# Editing a nanobody against a response regulator receiver domain

How can a binder grip a surface where acidic side chains lie among hydrophobic patches and backbone groups? Covering the hydrophobic parts is favorable, but each polar group that loses its water needs a new partner. A 114-residue nanobody faces this problem on its target, a response regulator receiver domain-containing protein.

Target sequence: MYYSCAIVDDEQHAIDVLLDYIEDTHFLRLADAFDNPVDALKTISAGDQIDFLFLDIDMDGMKGTELSQHLRSKARFVIYASSHLENEVRRIDSNFECYLGKPISMKRFTGTIDKLLRLNNLPMNN

Starting nanobody: QVQLVETGGGLVQPGGSLRLSCTASGFTSIYGSMTWYRQAPGKQRELVAVIDLKRGKTNYTDSVRGRFTISRDNTKNMVYLQMNSLKPEDTAVYYCNVGLDSSWGQGTQVTVSS

Structure prediction before any mutation:
Amino acid sequence: MYYSCAIVDDEQHAIDVLLDYIEDTHFLRLADAFDNPVDALKTISAGDQIDFLFLDIDMDGMKGTELSQHLRSKARFVIYASSHLENEVRRIDSNFECYLGKPISMKRFTGTIDKLLRLNNLPMNN
Amino acid sequence: QVQLVETGGGLVQPGGSLRLSCTASGFTSIYGSMTWYRQAPGKQRELVAVIDLKRGKTNYTDSVRGRFTISRDNTKNMVYLQMNSLKPEDTAVYYCNVGLDSSWGQGTQVTVSS
């Protein structure tokens, strides 16, 4: 079994970092990535449910917290990938599963995924 | 919706070669990846090879590294798996997967036997 991932971040570098980490994690599958929140909203809303949605907060056109509100029923876990401090993110959206402060290391990425899976009694090695 | 059609499987002798094809109709992502998986009877589905669509970066499971090559046709939404130096252990149904669609195609049977 593989868990599907999607990335929304208007910075190509940030997308590339998460792409590399997902591709190096054998139980994850990259479903799609978007550099535009409007395209992400349209495509993800029309698609199947996803397991991990990685959102940047500050994007042109639409903030990631606004995008999350529209996509909550489409993602099992929402993870904010942000340079904002975590308490600032919680003031804006108190209802997210996890926070990854930029810059994101592989260790913190895998630790976050493992924590979410363990807390929800989901398998990691299929 | 993405529709996946795998072709090119067959019966080959050990040491032989096959080229698998996957047509991913309706797939429009520029950042996604295309992945080949395989499943032998009674075993879990395992990753074989992946190609990143934007950057062209490839990765392989250790058991096929150096023998299999994943590639992509830029103009036809097709992904290929060139399989060389085939071994009986490579016998499986091979599947491709792309995009947001969690559905699987029928797969293509590869049988390596003398």
């Amino acid at each position: 079994m593989y868990y599907s991932c999607a990335i929304v971040d208007d910075e190509q570098h940030a997308i590339d970092v998460l792409l590399d980490y997902i591709e190096d994690t054998h139980f994850l599958r990259l479903a799609d990535a978007f550099d535009n929140p409007v395209d992400a909203l349209k495509t993800i809303s029309a698609g199947d449910q996803i397991d991990f949605l990685f959102l940047d907060i500050d994007m042109d056109g639409m903030k990631g917290t606004e995008l999350s509100q529209h996509l909550r029923s489409k993602a099992r876990f929402v993870i904010y990938a942000s340079s904002h401090l975590e308490n600032e993110v919680r003031r804006i959206d108190s209802n997210f599963e996890c926070y990854l402060g930029k810059p994101i290391s592989m260790k913190r990425f895998t630790g976050t995924i493992d924590k979410l899976l363990r807390l929800n009694n989901l398998p990691m090695n299929n | 919706q993405v529709q996946l059609v795998e072709t090119g499987g067959g019966l080959v002798q050990p040491g032989g070669s096959l080229r698998l094809s996957c047509t991913a109709s309706g797939f429009t992502s520029i950042y996604g990846s295309m992945t080949w998986y395989r499943q032998a009877p009674g075993k879990q589905r395992e990753l074989v090879a992946v190609i990143d669509l934007k950057r062209g970066k490839t990765n392989y499971t250790d058991s096929v590294r150096g023998r299999f090559t994943i590639s992509r046709d830029n103009t036809k939404n097709m992904v290929y798996l060139q399989m060389n130096s085939l071994k009986p252990e490579d016998t499986a149904v091979y599947y491709c997967n792309v995009g947001l669609d969690s559905s699987w195609g029928q797969g293509t049977q590869v049988t390596v036997s003398s």

All structures here are modelled, and all effects on binding are computed from them rather than measured. Numbering is sequential along each chain, not by an antibody scheme. Each mutant is compared with the parent, the best design so far.

## Lysine 57 to proline

Problem: Binder Lys57, in CDR2, forms a salt bridge with target Asp20. What does proline do here?

Solution: The mutant ranks lower and has no reliable placement on the target. Proline removes the charge and restricts the backbone, and either could be responsible.

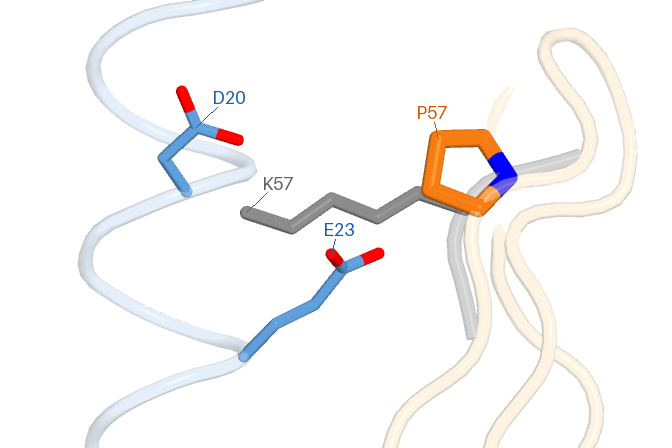
Lysine 57 to proline, laid onto the parent's pose, with the old side chain gray, the new one orange, and target Asp20 and Glu23 blue. The close-ups each come from a single predicted structure, whose polar contacts are dashed; the discussion ignores those that don't recur across predictions.

## Asparagine 59 to aspartate

Problem: Binder Asn59, in CDR2, grazes target Glu23 and Asp24. Does a negative charge matter?

Solution: The ranking is about the same, so the parent stays. Asp59 hydrogen-bonds to target Tyr2, and binder Lys57 to the backbone of target Glu23. Repulsion from the nearby acids may offset these gains.

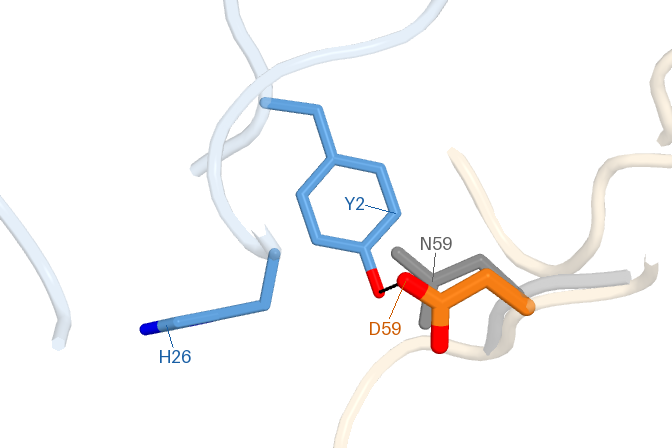
Asparagine 59 to aspartate near target Tyr2 and His26, with the parent laid onto the new pose.

## Glycine 32 to isoleucine

Problem: Binder Gly32, in CDR1, lightly contacts target Leu30, Ala31 and Asp32. How does a branched hydrophobic side chain fare?

Solution: The predicted effect is negative, and the pose becomes uncertain. The loop probably runs too close to the target to admit isoleucine.

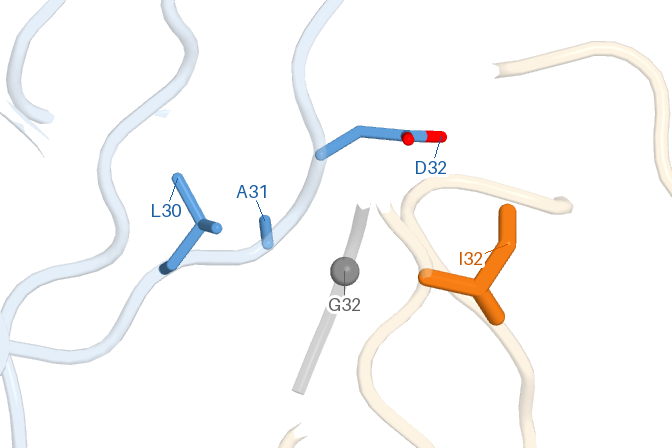
Glycine 32 to isoleucine beside target Leu30, Ala31 and Asp32.

## Asparagine 97 to aspartate

Problem: Binder Asn97, in CDR3, hydrogen-bonds to target Arg29. What if the amide becomes an acid?

Solution: This mutant ranks lower. A salt bridge looks plausible, yet no dependable pose emerges. Stripping water from the carboxylate may cost more than the arginine repays.

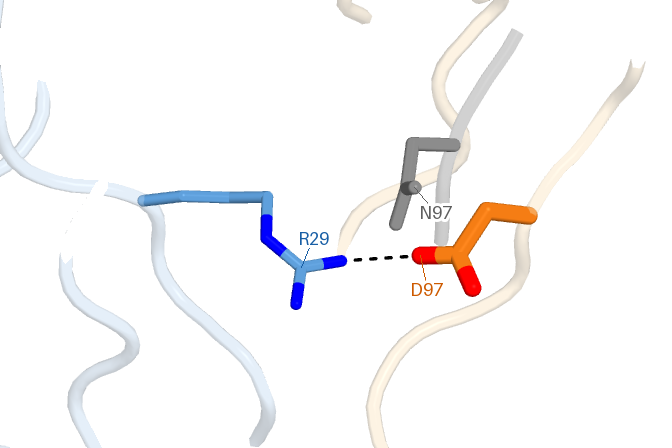
Asparagine 97 to aspartate beside target Arg29.

## Arginine 55 to serine

Problem: Binder Arg55, in CDR2, lies against target Leu19 and forms salt bridges with Asp20 and Glu23. What follows from a small, neutral replacement?

Solution: The modelled interaction gets weaker, with no well-defined pose. Serine likely lacks both the reach and the charge to engage this acidic helix.

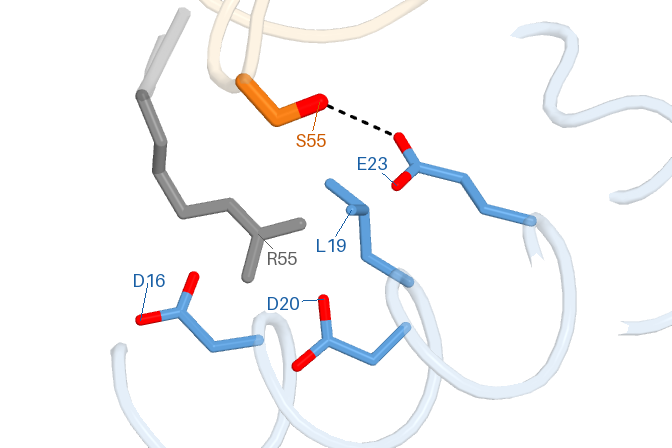
Arginine 55 to serine near target Asp16, Leu19, Asp20 and Glu23.

## Leucine 53 to asparagine

Problem: Binder Leu53, in CDR2, makes no lasting contact with the target. Does a polar residue change anything?

Solution: The mutant ranks higher and becomes the parent. Asn53 makes no lasting contact either, but the pose shifts. Binder Lys54 now meets target Leu19, while binder Arg55 rests against target Glu23 and forms a salt bridge with Asp24. The benefit seems indirect, perhaps through how the loop sits.

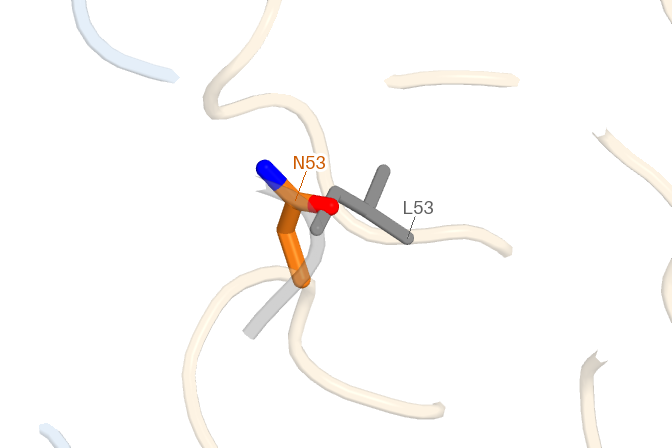
Leucine 53 to asparagine, with no target residue close enough to draw.

## Lysine 54 to tyrosine

Problem: Binder Lys54, in CDR2, forms a salt bridge with target Asp16 and touches Leu19. How does an aromatic ring compare?

Solution: The modelled interaction gets much stronger, and the edit is kept. Tyr54 lies against target Leu19 and Asp20 and hydrogen-bonds to Asp20. Binder Lys57 gains hydrogen bonds to the target backbone at Ile22 and Leu28, though some contacts go, including binder Arg55's salt bridge with target Glu23. Tyrosine probably suits this helix by covering hydrophobic surface while still giving an acid a partner.

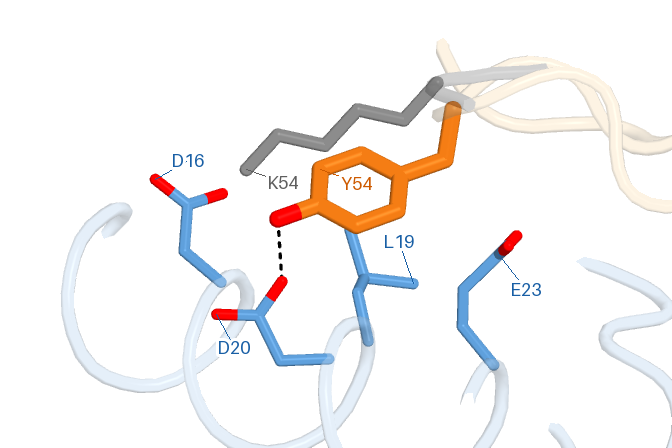
Lysine 54 to tyrosine beside target Asp16, Leu19, Asp20 and Glu23.

## Aspartate 52 to tyrosine

Problem: Binder Asp52, in CDR2, touches target Leu30 and sits near the like charge of Glu23. What does tyrosine do in its place?

Solution: The predicted effect is strongly negative. Tyr52 still touches target Leu30, but the pose shifts. Despite new contacts elsewhere, binder Ser29 loses its hydrogen bond to target Asp32, and binder Tyr31 loses its bond to target Gln12 and its contact with Ala33. The ring's bulk likely outweighs any relief from repulsion.

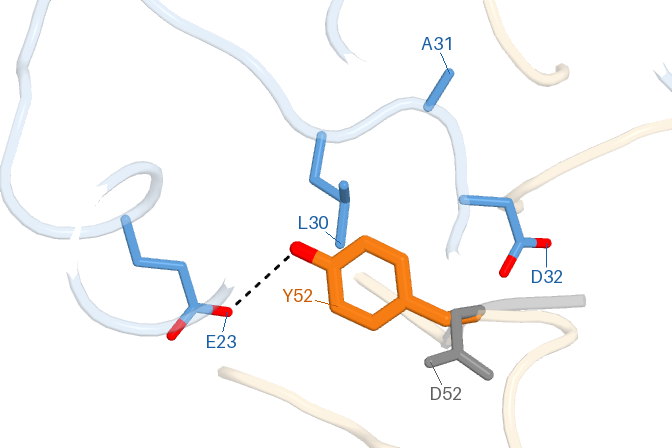
Aspartate 52 to tyrosine near target Glu23, Leu30, Ala31 and Asp32, with the parent laid onto the new pose.

## Valine 50 to isoleucine

Problem: Binder Val50, in CDR2, just reaches target Arg29 and Leu30. What does one more carbon do?

Solution: The mutant ranks lower. Ile50 settles against target Arg29, but the binder's framework loses Leu47's contact with that arginine and Arg65's hydrogen bond to target Tyr2. The added bulk may nudge the framework away.

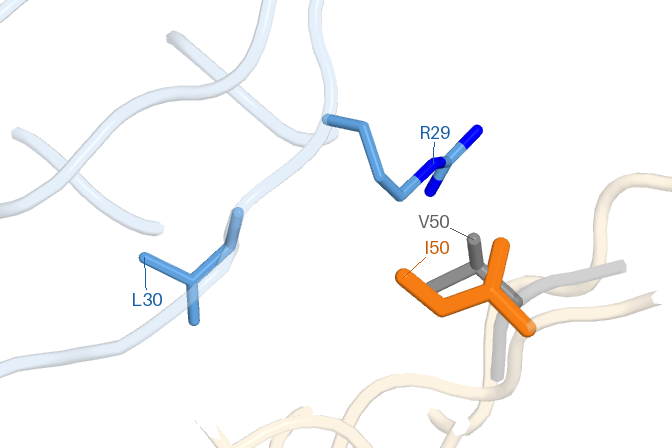
Valine 50 to isoleucine beside target Arg29 and Leu30.

## Serine 33 to asparagine

Problem: Binder Ser33, in CDR1, hydrogen-bonds to the backbone of target Leu30. It also touches target Ala31 and pairs with it backbone to backbone. How does a larger polar residue fare?

Solution: It ranks far lower. Asn33 keeps the bond to Leu30 but loses the Ala31 contacts, and binder Lys57 loses its bonds to target Ile22 and Thr25. The amide is probably too large for such close pairing.

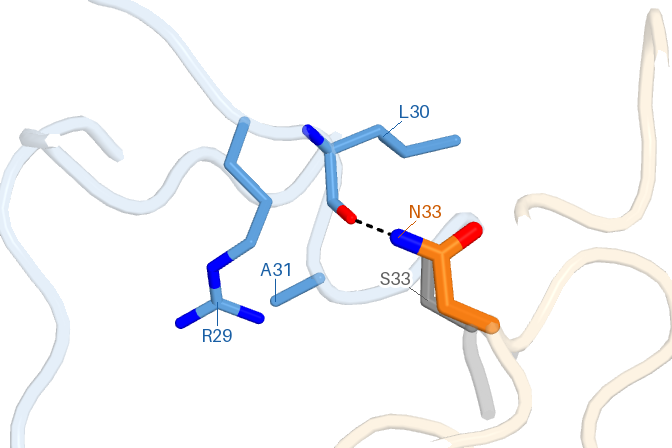
Serine 33 to asparagine beside target Arg29, Leu30 and Ala31.

## Glycine 99 to phenylalanine

Problem: Binder Gly99, in CDR3, brushes target Ala31 and Asp32. What happens when a ring is added?

Solution: The modelled interaction gets much weaker, and the binder cannot be placed reliably. There may be no room for the ring, since light contact need not mean an empty pocket.

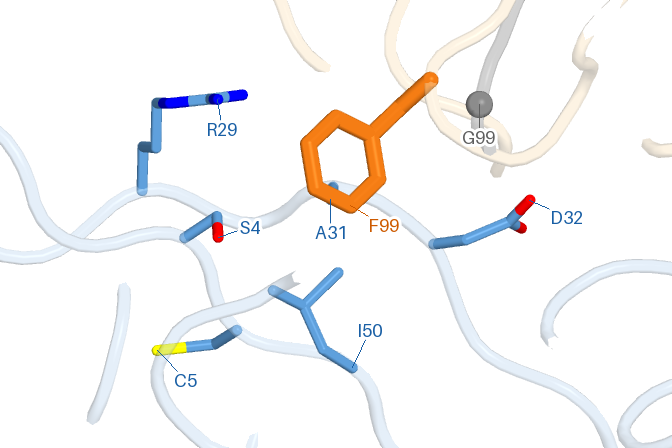
Glycine 99 to phenylalanine, laid onto the parent's pose, near target Arg29, Ala31, Asp32 and Ile50.

## Serine 33 to aspartate

Problem: Binder Ser33 bonds to the target backbone at Leu30 and Ala31, next to Arg29. What does an acid do here?

Solution: The predicted effect is negative. Asp33 forms a salt bridge with target Arg29 and keeps the Ala31 contacts, but loses the bond to Leu30. Of the residues tried, only serine holds both backbone partners, which may explain its advantage.

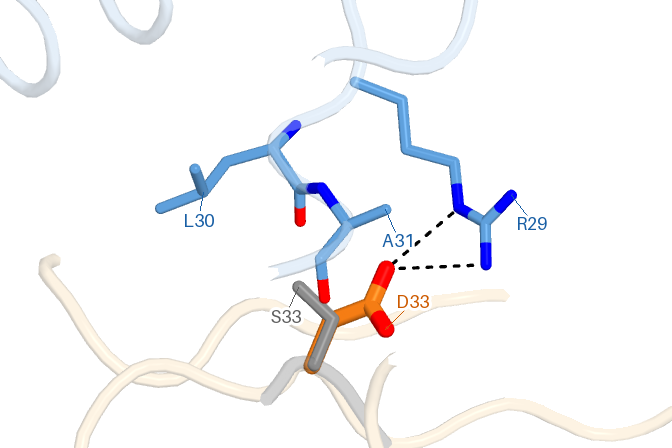
Serine 33 to aspartate beside target Arg29, Leu30 and Ala31.

## Isoleucine 30 to lysine

Problem: Binder Ile30, in CDR1, makes glancing contact with target Asp35. How does a flexible, positive side chain compare?

Solution: The predicted effect is positive, making this mutant the parent. Lys30 hydrogen-bonds to target Gln12, binder Tyr31 regains contact with target Ile15, and binder Leu100 meets target Phe34. This polar edge likely suits an amine better than a hydrocarbon, although no salt bridge with Asp35 appears.

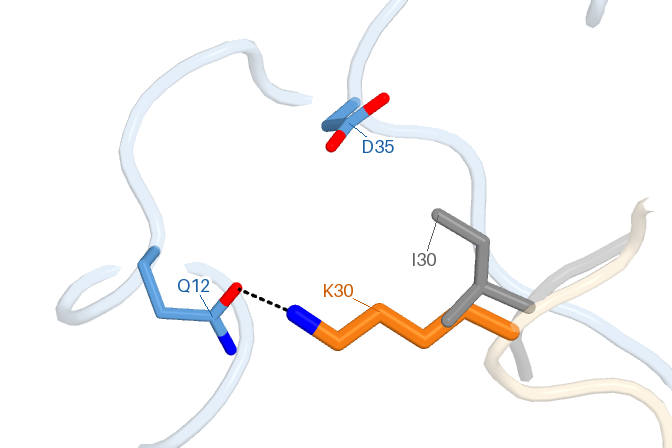
Isoleucine 30 to lysine near target Gln12 and Asp35.

## Tyrosine 54 to lysine

Problem: Binder Tyr54 now covers target Leu19, Asp20 and Glu23 and hydrogen-bonds to Asp20. What does restoring lysine do in this parent?

Solution: The mutant ranks far lower. Lys54 recovers the salt bridge with target Asp16 and touches Leu19, but the ring's other contacts disappear, as does binder Lys57's bond to target Ile22. Both directions of the swap suggest that broad coverage matters more here than a charge pair.

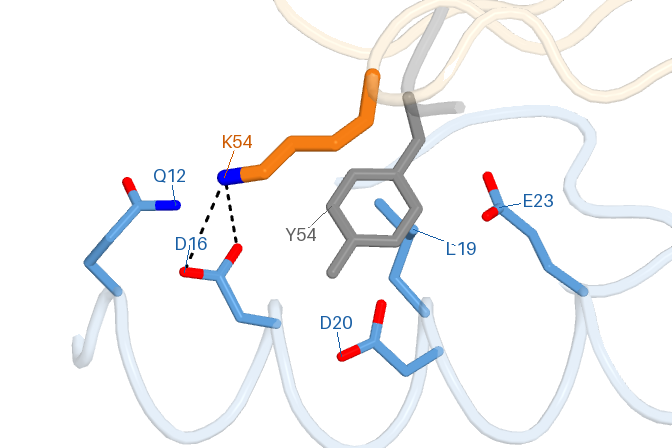
Tyrosine 54 to lysine near target Asp16, Leu19, Asp20 and Glu23.

## Methionine 34 to serine

Problem: Binder Met34, in CDR1, has no persistent target contact. Does shrinking it matter?

Solution: The modelled interaction gets weaker. Ser34 also stays off the target, and although some contacts form elsewhere, binder Tyr31 loses target Leu19 and binder Tyr54 loses target Asp20. This methionine usually faces a nanobody's core, so it may support the loops from within.

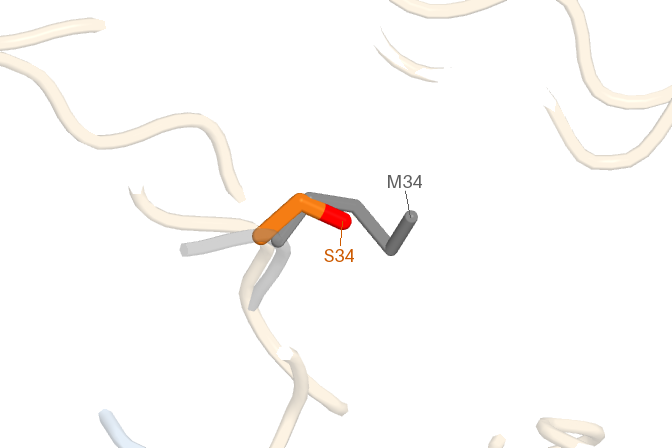
Methionine 34 to serine, with no target residue near enough to show.

## Aspartate 101 to asparagine

Problem: Binder Asp101, in CDR3, skims target Thr43. What comes of removing its charge?

Solution: The predicted effect is neutral, and the parent is retained. Asn101 only grazes target Asp48. Binder Tyr54 trades its contacts with target Asp20 and Glu23 for hydrogen bonds to Gln12 and Asp16, so gains and losses may cancel.

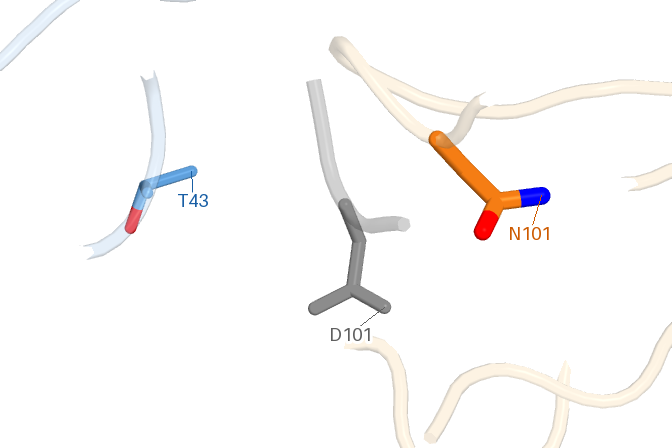
Aspartate 101 to asparagine near target Thr43.

## Glycine 99 to lysine

Problem: Binder Gly99 sits lightly against target Ala31 and Asp32. How does a positive side chain fare beside that acid?

Solution: It ranks far lower, with no trustworthy pose. As phenylalanine behaves similarly, the likely issue is space, or a backbone shape that requires glycine.

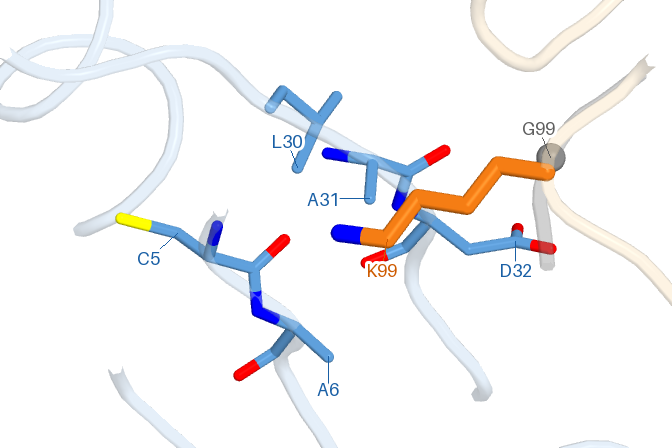
Glycine 99 to lysine, laid onto the parent's pose, near target Leu30, Ala31 and Asp32.

## The final design and what the target wants

The best design ranks far higher than the start and has a confidently predicted interface. It carries isoleucine 30 to lysine, leucine 53 to asparagine and lysine 54 to tyrosine.

Final nanobody: QVQLVETGGGLVQPGGSLRLSCTASGFTSKYGSMTWYRQAPGKQRELVAVIDNYRGKTNYTDSVRGRFTISRDNTKNMVYLQMNSLKPEDTAVYYCNVGLDSSWGQGTQVTVSS

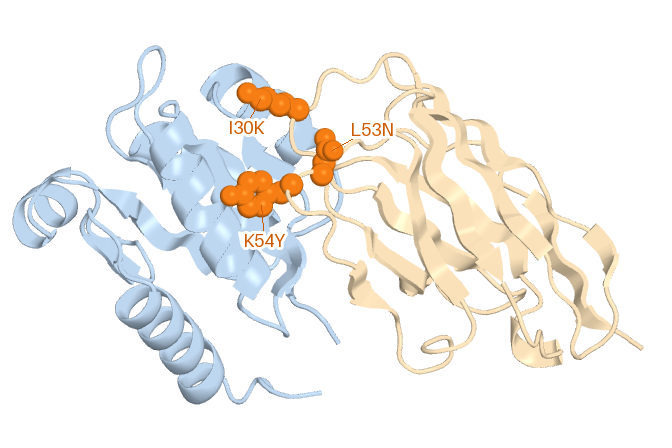
The final complex, with the target pale blue, the binder pale orange, and the side chains that differ from the start as orange spheres.

Along the target's acidic helix, the predictions favor tyrosine at binder position 54, covering target Leu19 and bonding to Asp20. They also favor long, positive side chains on the binder: Lys30 at target Gln12, Arg55 against target Glu23, and Lys57 at the backbone around the helix's end. Binder Tyr31 and Leu100, never edited, add hydrophobic contact, the first with target Ile15, Leu19 and Ala33, the second with target Ala31, Phe34 and Ile50.

Against target Leu30 to Asp32, the predictions favor small binder residues: glycine at 32 and 99, and serine at 33 for backbone hydrogen bonds. Behind the interface, they prefer binder Asn53 and Met34. They disfavor added bulk at binder positions 32, 33, 50, 52 and 99, and acids at 33 or 97, even with target Arg29 nearby.